Designing a minibinder against a zinc/iron-chelating domain-containing protein

The target was a zinc/iron-chelating domain-containing protein from Gloeocapsopsis, and the sequence used may represent a single domain of it.

Target sequence: MATWHCVKQCGACCNLDPADRPDIEDYLSPAELELYFSMVGENGWCINYDRVTRECRIYPDRPRFCRVEPAIFQEMYSIFPEELNDFAIECCQQQISGVYGDRSLEMLRFEQATKD

The site was mostly helical. It included an aromatic and aliphatic surface formed by target Y27, Y77, I79, F80 and F87, with acidic residues such as D23, D26, E83, E90 and D102 around it. The binder was a helical miniprotein of 73 residues.

Starting design: SLREELKQVPGFSQFPLHQYQRAEATLNDPNASPAQRRRARRMKRLARRILARVMASSSSPALRRLSRELFGD

This is the structural model for those sequences.
């Protein structure tokens, strides 16, 4: 049974390239959209993503659209708590595939971390 | 359209519909890899369950009919 985990130093969720999220305005408030676009930096990378440490500089204070939490996913995305685990796994794999590729070390690390 | 009908459901996000449609697009893409297709099939199944639940429980007869036609509920 696969169990979702946030894999440290992955970085995939910190690539905010708007081209990969054409419908983002449908599920973010106007204030959140403004914040989202303000965070998009060079080549889509979040301005708060530290490329050397591969960590988010504001991790404890991340906006809700960067958090994988039951209440947030239900409120923002209408993903019910019983589906969150499987949905989070699929969303992360989609993001890692798009950012790093299906054969990347990041994908391997994610798959190993969720294998349990 | 399904998008327009789902906008009538109070508090329901368009996100599951977008994920369902993205998964279908991947499955119809001749260039999608086997791994991409497997992930798309799983995502389509997950999104379908959410959409079917909401549409079948809707007070809108149009959404209930669409749920039966599209998902067999």
């Amino acid at each position: 049974m696969a169990t979702w985990h946030c894999v440290k130093q992955c970085g995939a969720c910190c690539n905010l390239d708007p081209a990969d999220r054409p419908d983002i305005e449908d599920y973010l408030s106007p204030a959140e959209l403004e914040l989202y676009f303000s965070m998009v930096g060079e080549n889509g990378w979040c301005i708060n993503y530290d490329r050397v440490t591969r960590e988010c500089r504001i991790y404890p204070d991340r906006p809700r659209f960067c958090r994988v939490e039951p209440a947030i996913f239900q409120e923002m995305y209408s993903i019910f708590p019983e589906e969150l685990n499987d949905f989070a796994i699929e969303c992360c794999q989609q993001q890692i595939s798009g950012v790093y590729g299906d054969r990347s070390l990041e994908m391997l690390r994610f798959e190993q971390a969720t294998k349990d | 359209s399904l998008r327009e009908e789902l906008k009538q459901v109070p508090g329901f996000s368009q996100f599951p519909l977008h994920q369902y449609q993205r998964a279908e697009a991947t499955l119809n893409d001749p260039n999608a890899s086997p791994a991409q297709r497997r992930r798309a099939r799983r995502m389509k199944r997950l999104a379908r369950r959410i959409l079917a639940r909401v549409m079948a429980s809707s007070s809108s007869p149009a959404l209930r009919r669409l749920s039966r036609e599209l998902f067999g509920d």

All complexes described here were predicted, and each effect on binding was inferred from a computed interface score, not measured. Every variant was made from the best design so far and compared with it.

1. R3Q+S13N+Q19E was level with the starting design by the score and was not kept. In binder helix 1, Q3 gave up the salt bridge that R3 had made with target D26. In the following loop, N13 preserved serine's hydrogen bond to the backbone of target M76 and its contact with Y77. In helix 2, E19 lay against target F87 as glutamine had. The three changes were tolerated together, although opposing effects could have cancelled.

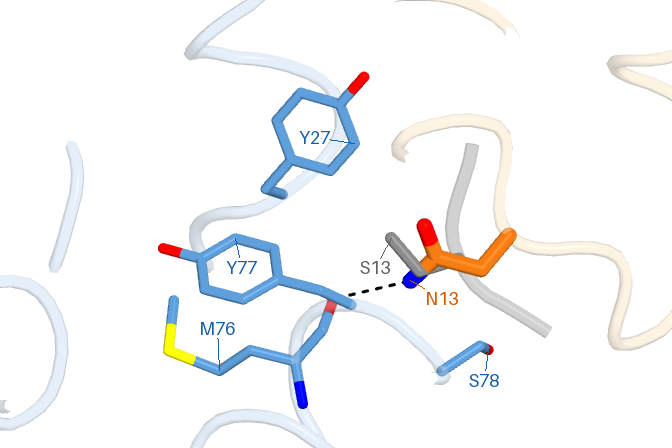
S13N near target Y27, M76, Y77 and S78, with the old side chain gray, the new one orange and target residues blue. Throughout, dashed lines are the polar contacts of just the one model drawn; the text counts only contacts that most of the models share.

2. R42K, in binder helix 3, made no real difference to the score, so the starting design stayed. Lysine reproduced both arginine's packing against target E90 and the salt bridge to it. Either long, positive side chain apparently suited this acidic neighbour.

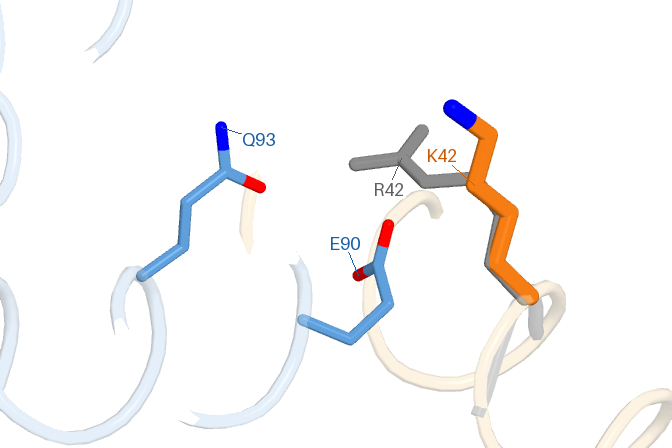
R42K beside target E90 and Q93.

3. R42Q+R49K also scored about the same and was set aside. Binder Q42 still rested on target E90 but, being neutral, formed no salt bridge. Further along helix 3, R49 had only grazed target E83, and K49 found no lasting partner. The charge pair with E90 therefore seemed dispensable in this design.

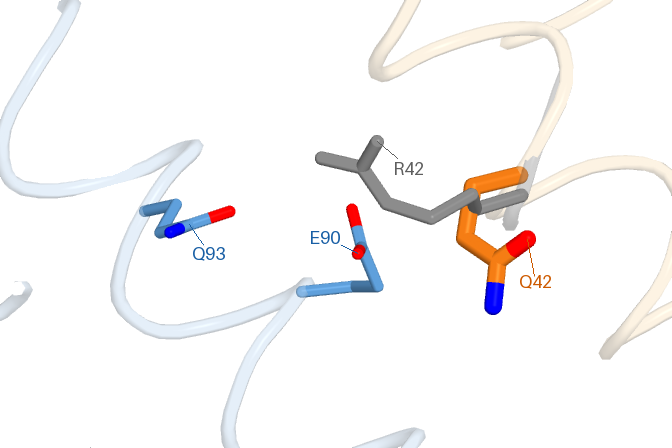
R42Q with target E90 and Q93.

4. H18R+A23M, both in binder helix 2, was superior by the score and became the best design so far. H18 had touched target D23, D26 and Y27 and hydrogen bonded to D26. R18 stayed against D23 and formed a salt bridge with D26, a natural use of a positive side chain at an acidic patch. Binder M23 reached target Q94, where the short alanine had made no steady contact. Either substitution, or both, could have supplied the gain.

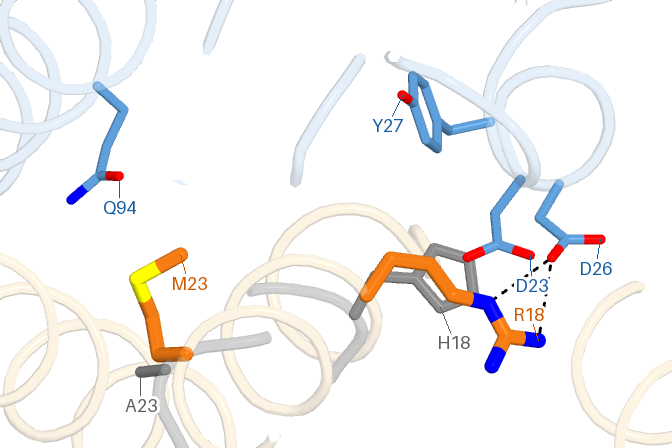
H18R and A23M among target D23, D26, Y27 and Q94.

5. R18P+L46F proved far inferior by the score and was discarded. The binder could no longer be placed reliably, so there were no new contacts to interpret. Proline removed the side chain that had paired with target D26, and it also tends to disrupt helices. In binder helix 3, phenylalanine may have been too bulky for the space leucine had occupied against target D86 and F87. The two effects could not be separated.

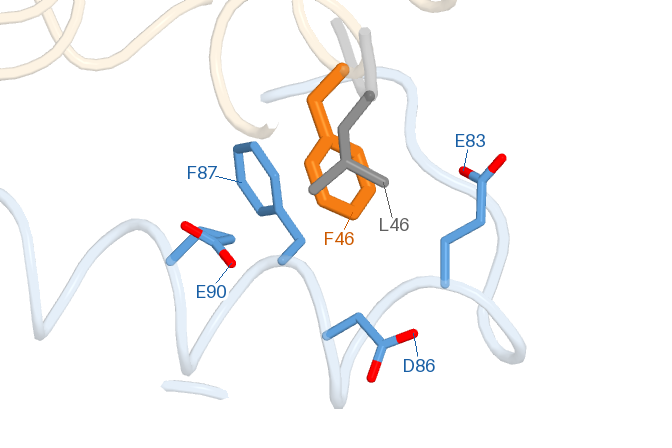
L46F near target E83, D86, F87 and E90.

6. With L46E+R53K, both in binder helix 3, the score was far inferior, and variant 4 remained the best design so far. Again the prediction settled on no dependable arrangement. Glutamate put a negative charge where leucine had met target D86 and F87, plausibly a poor match for both an acid and an aromatic ring. Binder R53 had contacted target F80, the S78 backbone and the charge of E83, a combination that lysine might have struggled to reproduce.

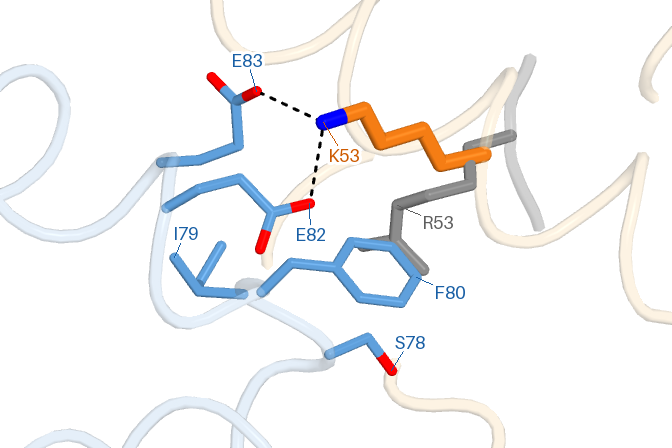
R53K alongside target S78, I79, F80, E82 and E83.

7. F15Y, in binder helix 2, was inferior by the score and was not adopted. Tyrosine lay against target Y27, Y77 and F87, just as phenylalanine had, so the local contacts did not explain the drop. Elsewhere, binder R3 lost its salt bridges to target E25 and D26, while R18 gained one to D23. The added hydroxyl may have subtly altered how the binder sat.

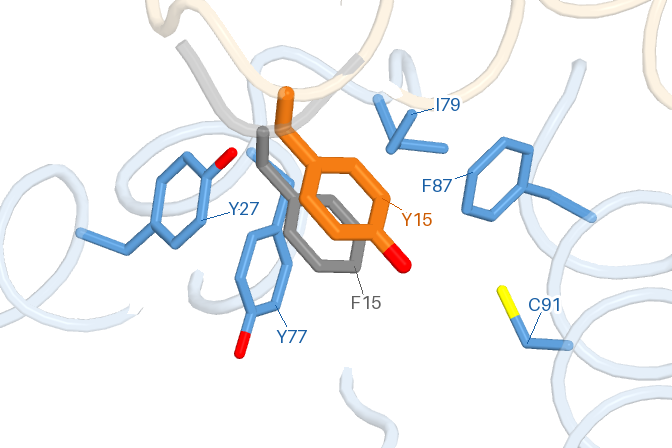
F15Y amid target Y27, Y77, I79, F87 and C91.

8. F15Y+Q19I+A52R came out superior by the score, and all three substitutions were carried forward. This time binder Y15 touched target I79 as well as the three aromatic residues. In the same helix, I19 packed against target F87, which glutamine had only brushed, and binder R22 gained a hydrogen bond to target Y27. Position 52, in helix 3, had no steady contact before or after. Since F15Y alone had been inferior, the gain evidently needed one or both companions; the hydrophobic contact at position 19 was a plausible contributor.

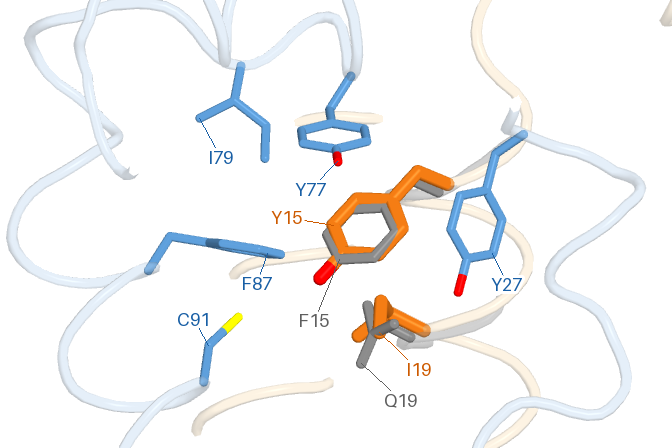
F15Y and Q19I with target Y27, Y77, I79, F87 and C91.

9. G11N+I19L was far inferior to variant 8 by the score and was dropped. Binder N11, in the loop before helix 2, skimmed target S78 as glycine had, and L19 still met target F87. Binder R18 and R22 both lost contact with target Y27. These modest differences hardly accounted for so large a fall. The loop may have needed glycine's backbone freedom, or leucine's shape may have fitted less well.

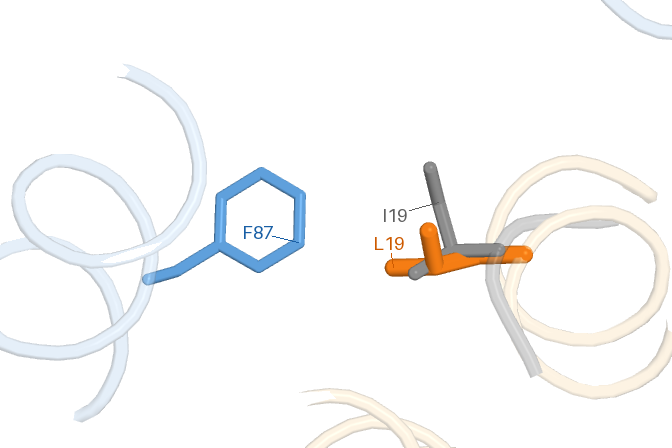
I19L next to target F87.

10. For S13T+R39K+R42K the score was far inferior, and the variant was not retained. The binder adopted a different pose. Its loop residue T13 made a backbone hydrogen bond to target D23, replacing serine's contacts with M76 and Y77. In helix 3, K39 and K42 lacked the arginines' salt bridges to target D102 and E90 and made only glancing contacts around D86. R42K alone had been neutral in the starting design, which cast more suspicion on positions 13 and 39.

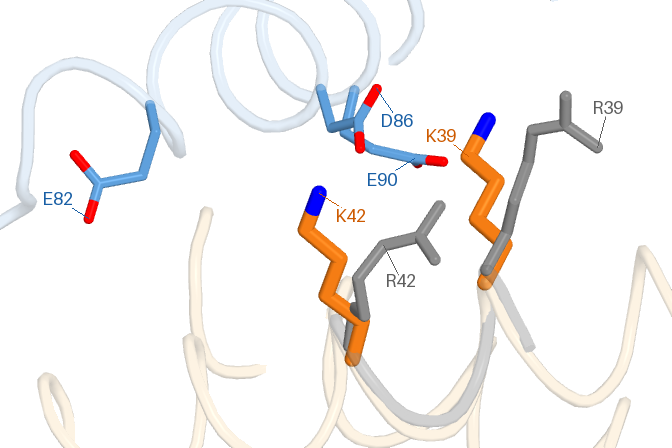
R39K and R42K near target E82, D86 and E90, with the old binder superimposed on the new pose.

11. Q21L, in binder helix 2, gave an inferior score, leaving variant 8 in place. Neither glutamine nor leucine touched the target steadily, so the contacts offered no explanation. An effect on the binder's own structure was possible.

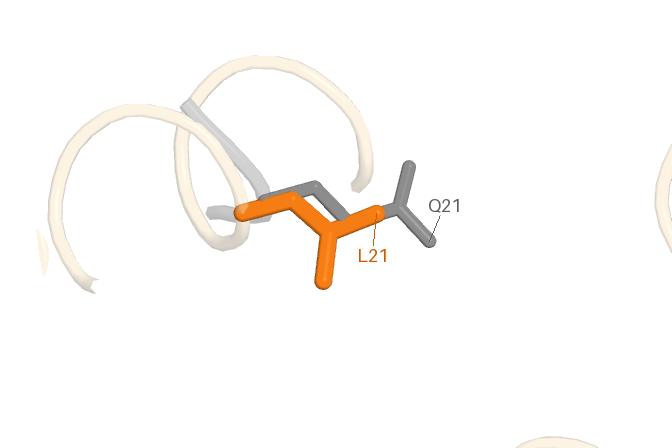
Q21L, with no target residue close enough to be drawn.

12. R18Y+L46I was inferior by the score and went no further. Binder R18 had lain against target D23, D26 and Y27, with a salt bridge to D26, whereas Y18 touched only D23. I46 kept leucine's contacts with target D86, F87 and E90. The loss at position 18 looked the likelier cause, even though binder K7 picked up a salt bridge to D26.

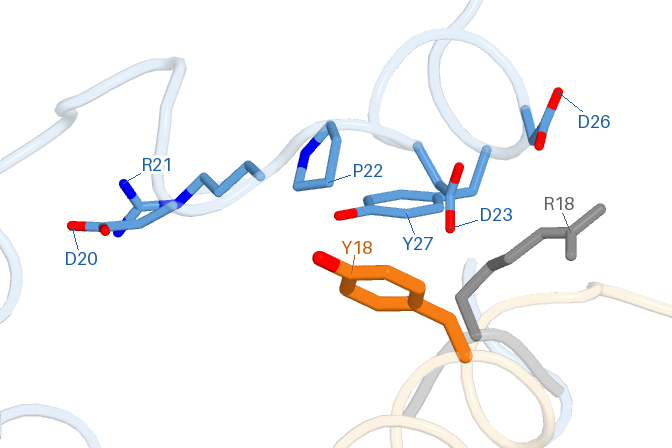
R18Y near target R21, D23, D26 and Y27.

13. By the score, Y15W was far inferior, and tyrosine was retained. Binder W15 kept all of tyrosine's partners and also reached target F73 and C91. However, binder R18 no longer packed against target D26, and R22 lost its hydrogen bond to Y27. The larger ring may have crowded this aromatic pocket and displaced the rest of helix 2. Touching more residues did not mean a better predicted fit.

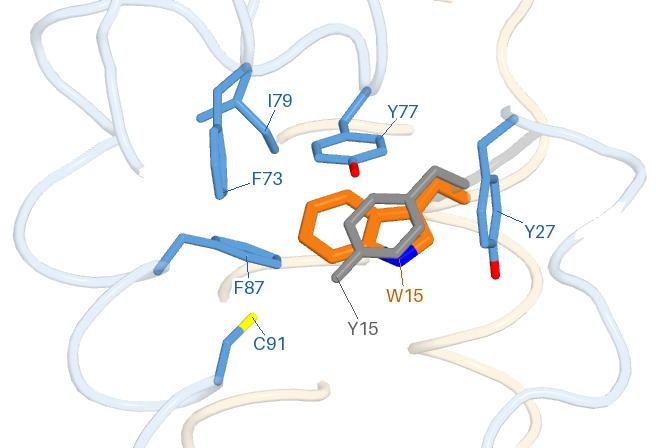
Y15W among target Y27, F73, Y77, I79, F87 and C91.

14. I19W+V54I was superior by the score and replaced variant 8 as the best design so far. Binder I19 had met only target F87, while W19 extended across F87, C91 and Q94. In helix 3, I54 made the same marginal contact with target S78 as valine. Binder S33 also regained a hydrogen bond to target D102. The broad tryptophan ring seemed the likelier source of the gain, although it was not tested alone.

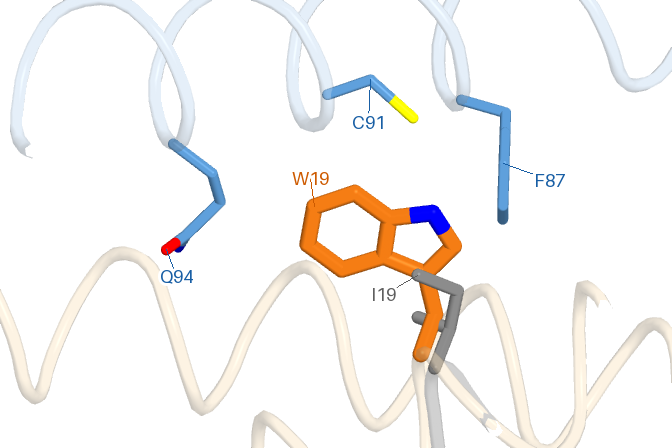
I19W against target F87, C91 and Q94.

15. R39W, in binder helix 3, scored as far inferior and was rejected. Arginine had formed salt bridges with target D102 and E111 and packed against M107. Tryptophan touched target Q93, S97, D102 and M107 and hydrogen bonded to Q93, but offered no charge to the two acids. This single substitution suggested that extra packing could not replace those salt bridges.

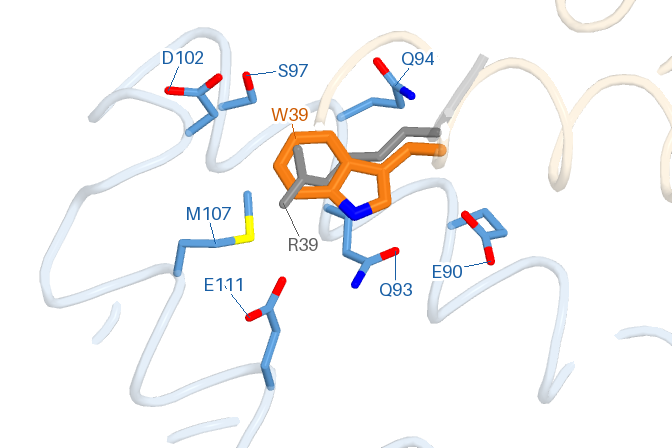
R39W with target Q93, S97, D102, M107 and E111.

16. The score for S13T+R39Y was far inferior, so variant 14 stood. The binder shifted, and its Y39 hydrogen bonded to target E90, leaving arginine's partners D102, E111 and M107. Binder T13 held the bond to the target M76 backbone and touched Y27, but lost serine's contacts with Y77 and S78. The result agreed with a need for arginine at position 39, though threonine may have contributed.

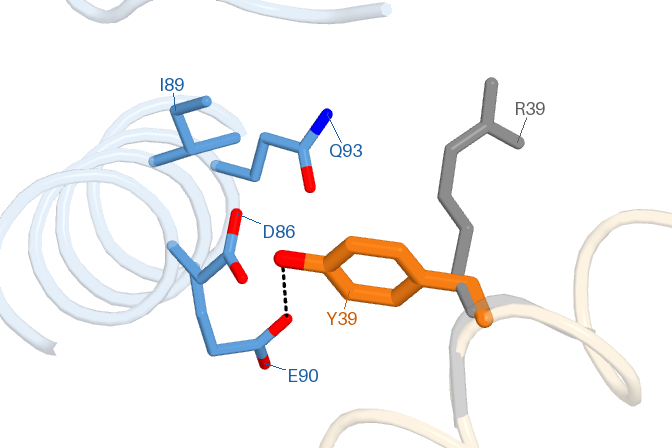
R39Y near target D86, I89, E90 and Q93, with the old binder superimposed on the new pose.

17. M43F, in binder helix 3, was superior by the score and became the best design so far. Phenylalanine kept methionine's contacts with target F87, E90 and C91 and added Q94. Nearby, binder Q36 came against target D102 and R39 against Q93. A rigid aromatic ring probably covered this surface, shared with binder W19, more fully than the flexible methionine.

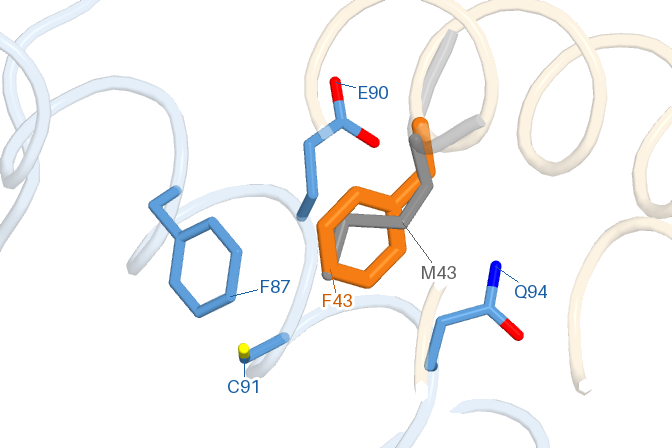
M43F against target F87, E90, C91 and Q94.

18. S13Y+R18N was far inferior by the score and was not kept. Binder Y13 made no steady contact, whereas serine had hydrogen bonded to target M76 and S78 and touched Y77. The shorter, neutral N18 hydrogen bonded to the backbone of target D23 but lost D26 and Y27. Both the loop contacts and a salt bridge had gone, so neither substitution could be singled out.

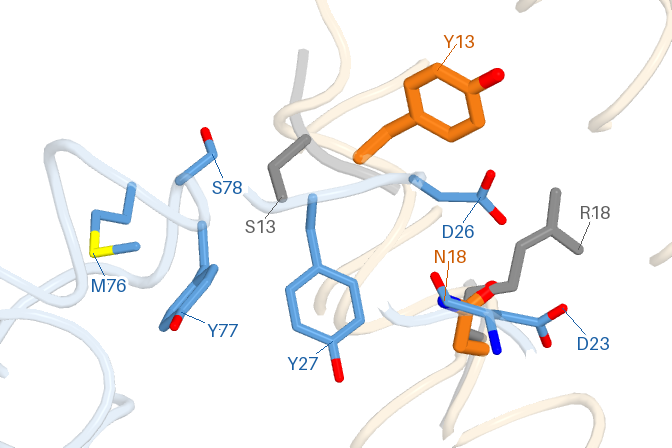
S13Y and R18N near target D23, D26, Y27, M76, Y77 and S78.

The best design overall was variant 17, which was far superior to the start by the score and had a confidently predicted interface. Relative to the start, it carried F15Y+H18R+Q19W+A23M+M43F+A52R+V54I.

Final design: SLREELKQVPGFSQYPLRWYQRMEATLNDPNASPAQRRRARRFKRLARRILRRIMASSSSPALRRLSRELFGD

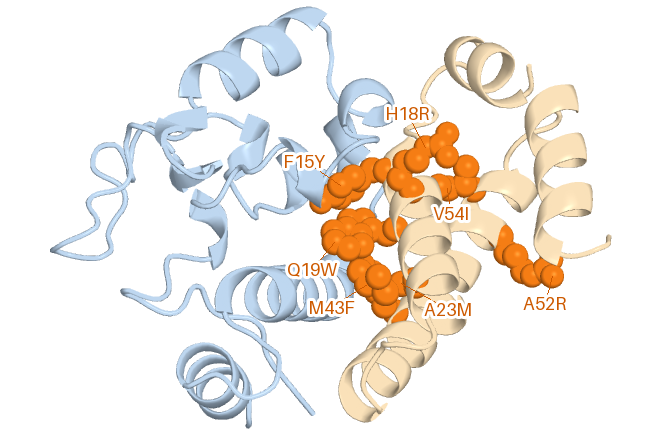
The whole final complex, with the target pale blue, the binder pale orange and side chains that differ from the start shown as orange spheres.

The predictions favored an aromatic centre on the binder. Position 15 suited a single ring against target Y27, Y77 and F87, with tyrosine succeeding only alongside other substitutions. Binder W19 and F43 covered target F87, C91 and Q94, flanked by M23 and the aliphatic L46 and I50. Around this centre, the predictions favored arginine at binder position 18 for target D26 and at position 39 for D102 and E111. R53 remained against target F80 and E83, while position 42 tolerated lysine or glutamine in the starting design. The binder loop fared best with G11 and a small polar residue at position 13 bonding to the target M76 backbone.

The clearest things to avoid, according to the predictions, were tryptophan at binder position 15 or 39 and leucine at position 21. Replacing R18 or L46, or putting threonine or tyrosine at position 13, was also disfavored, although that evidence came only from combined substitutions.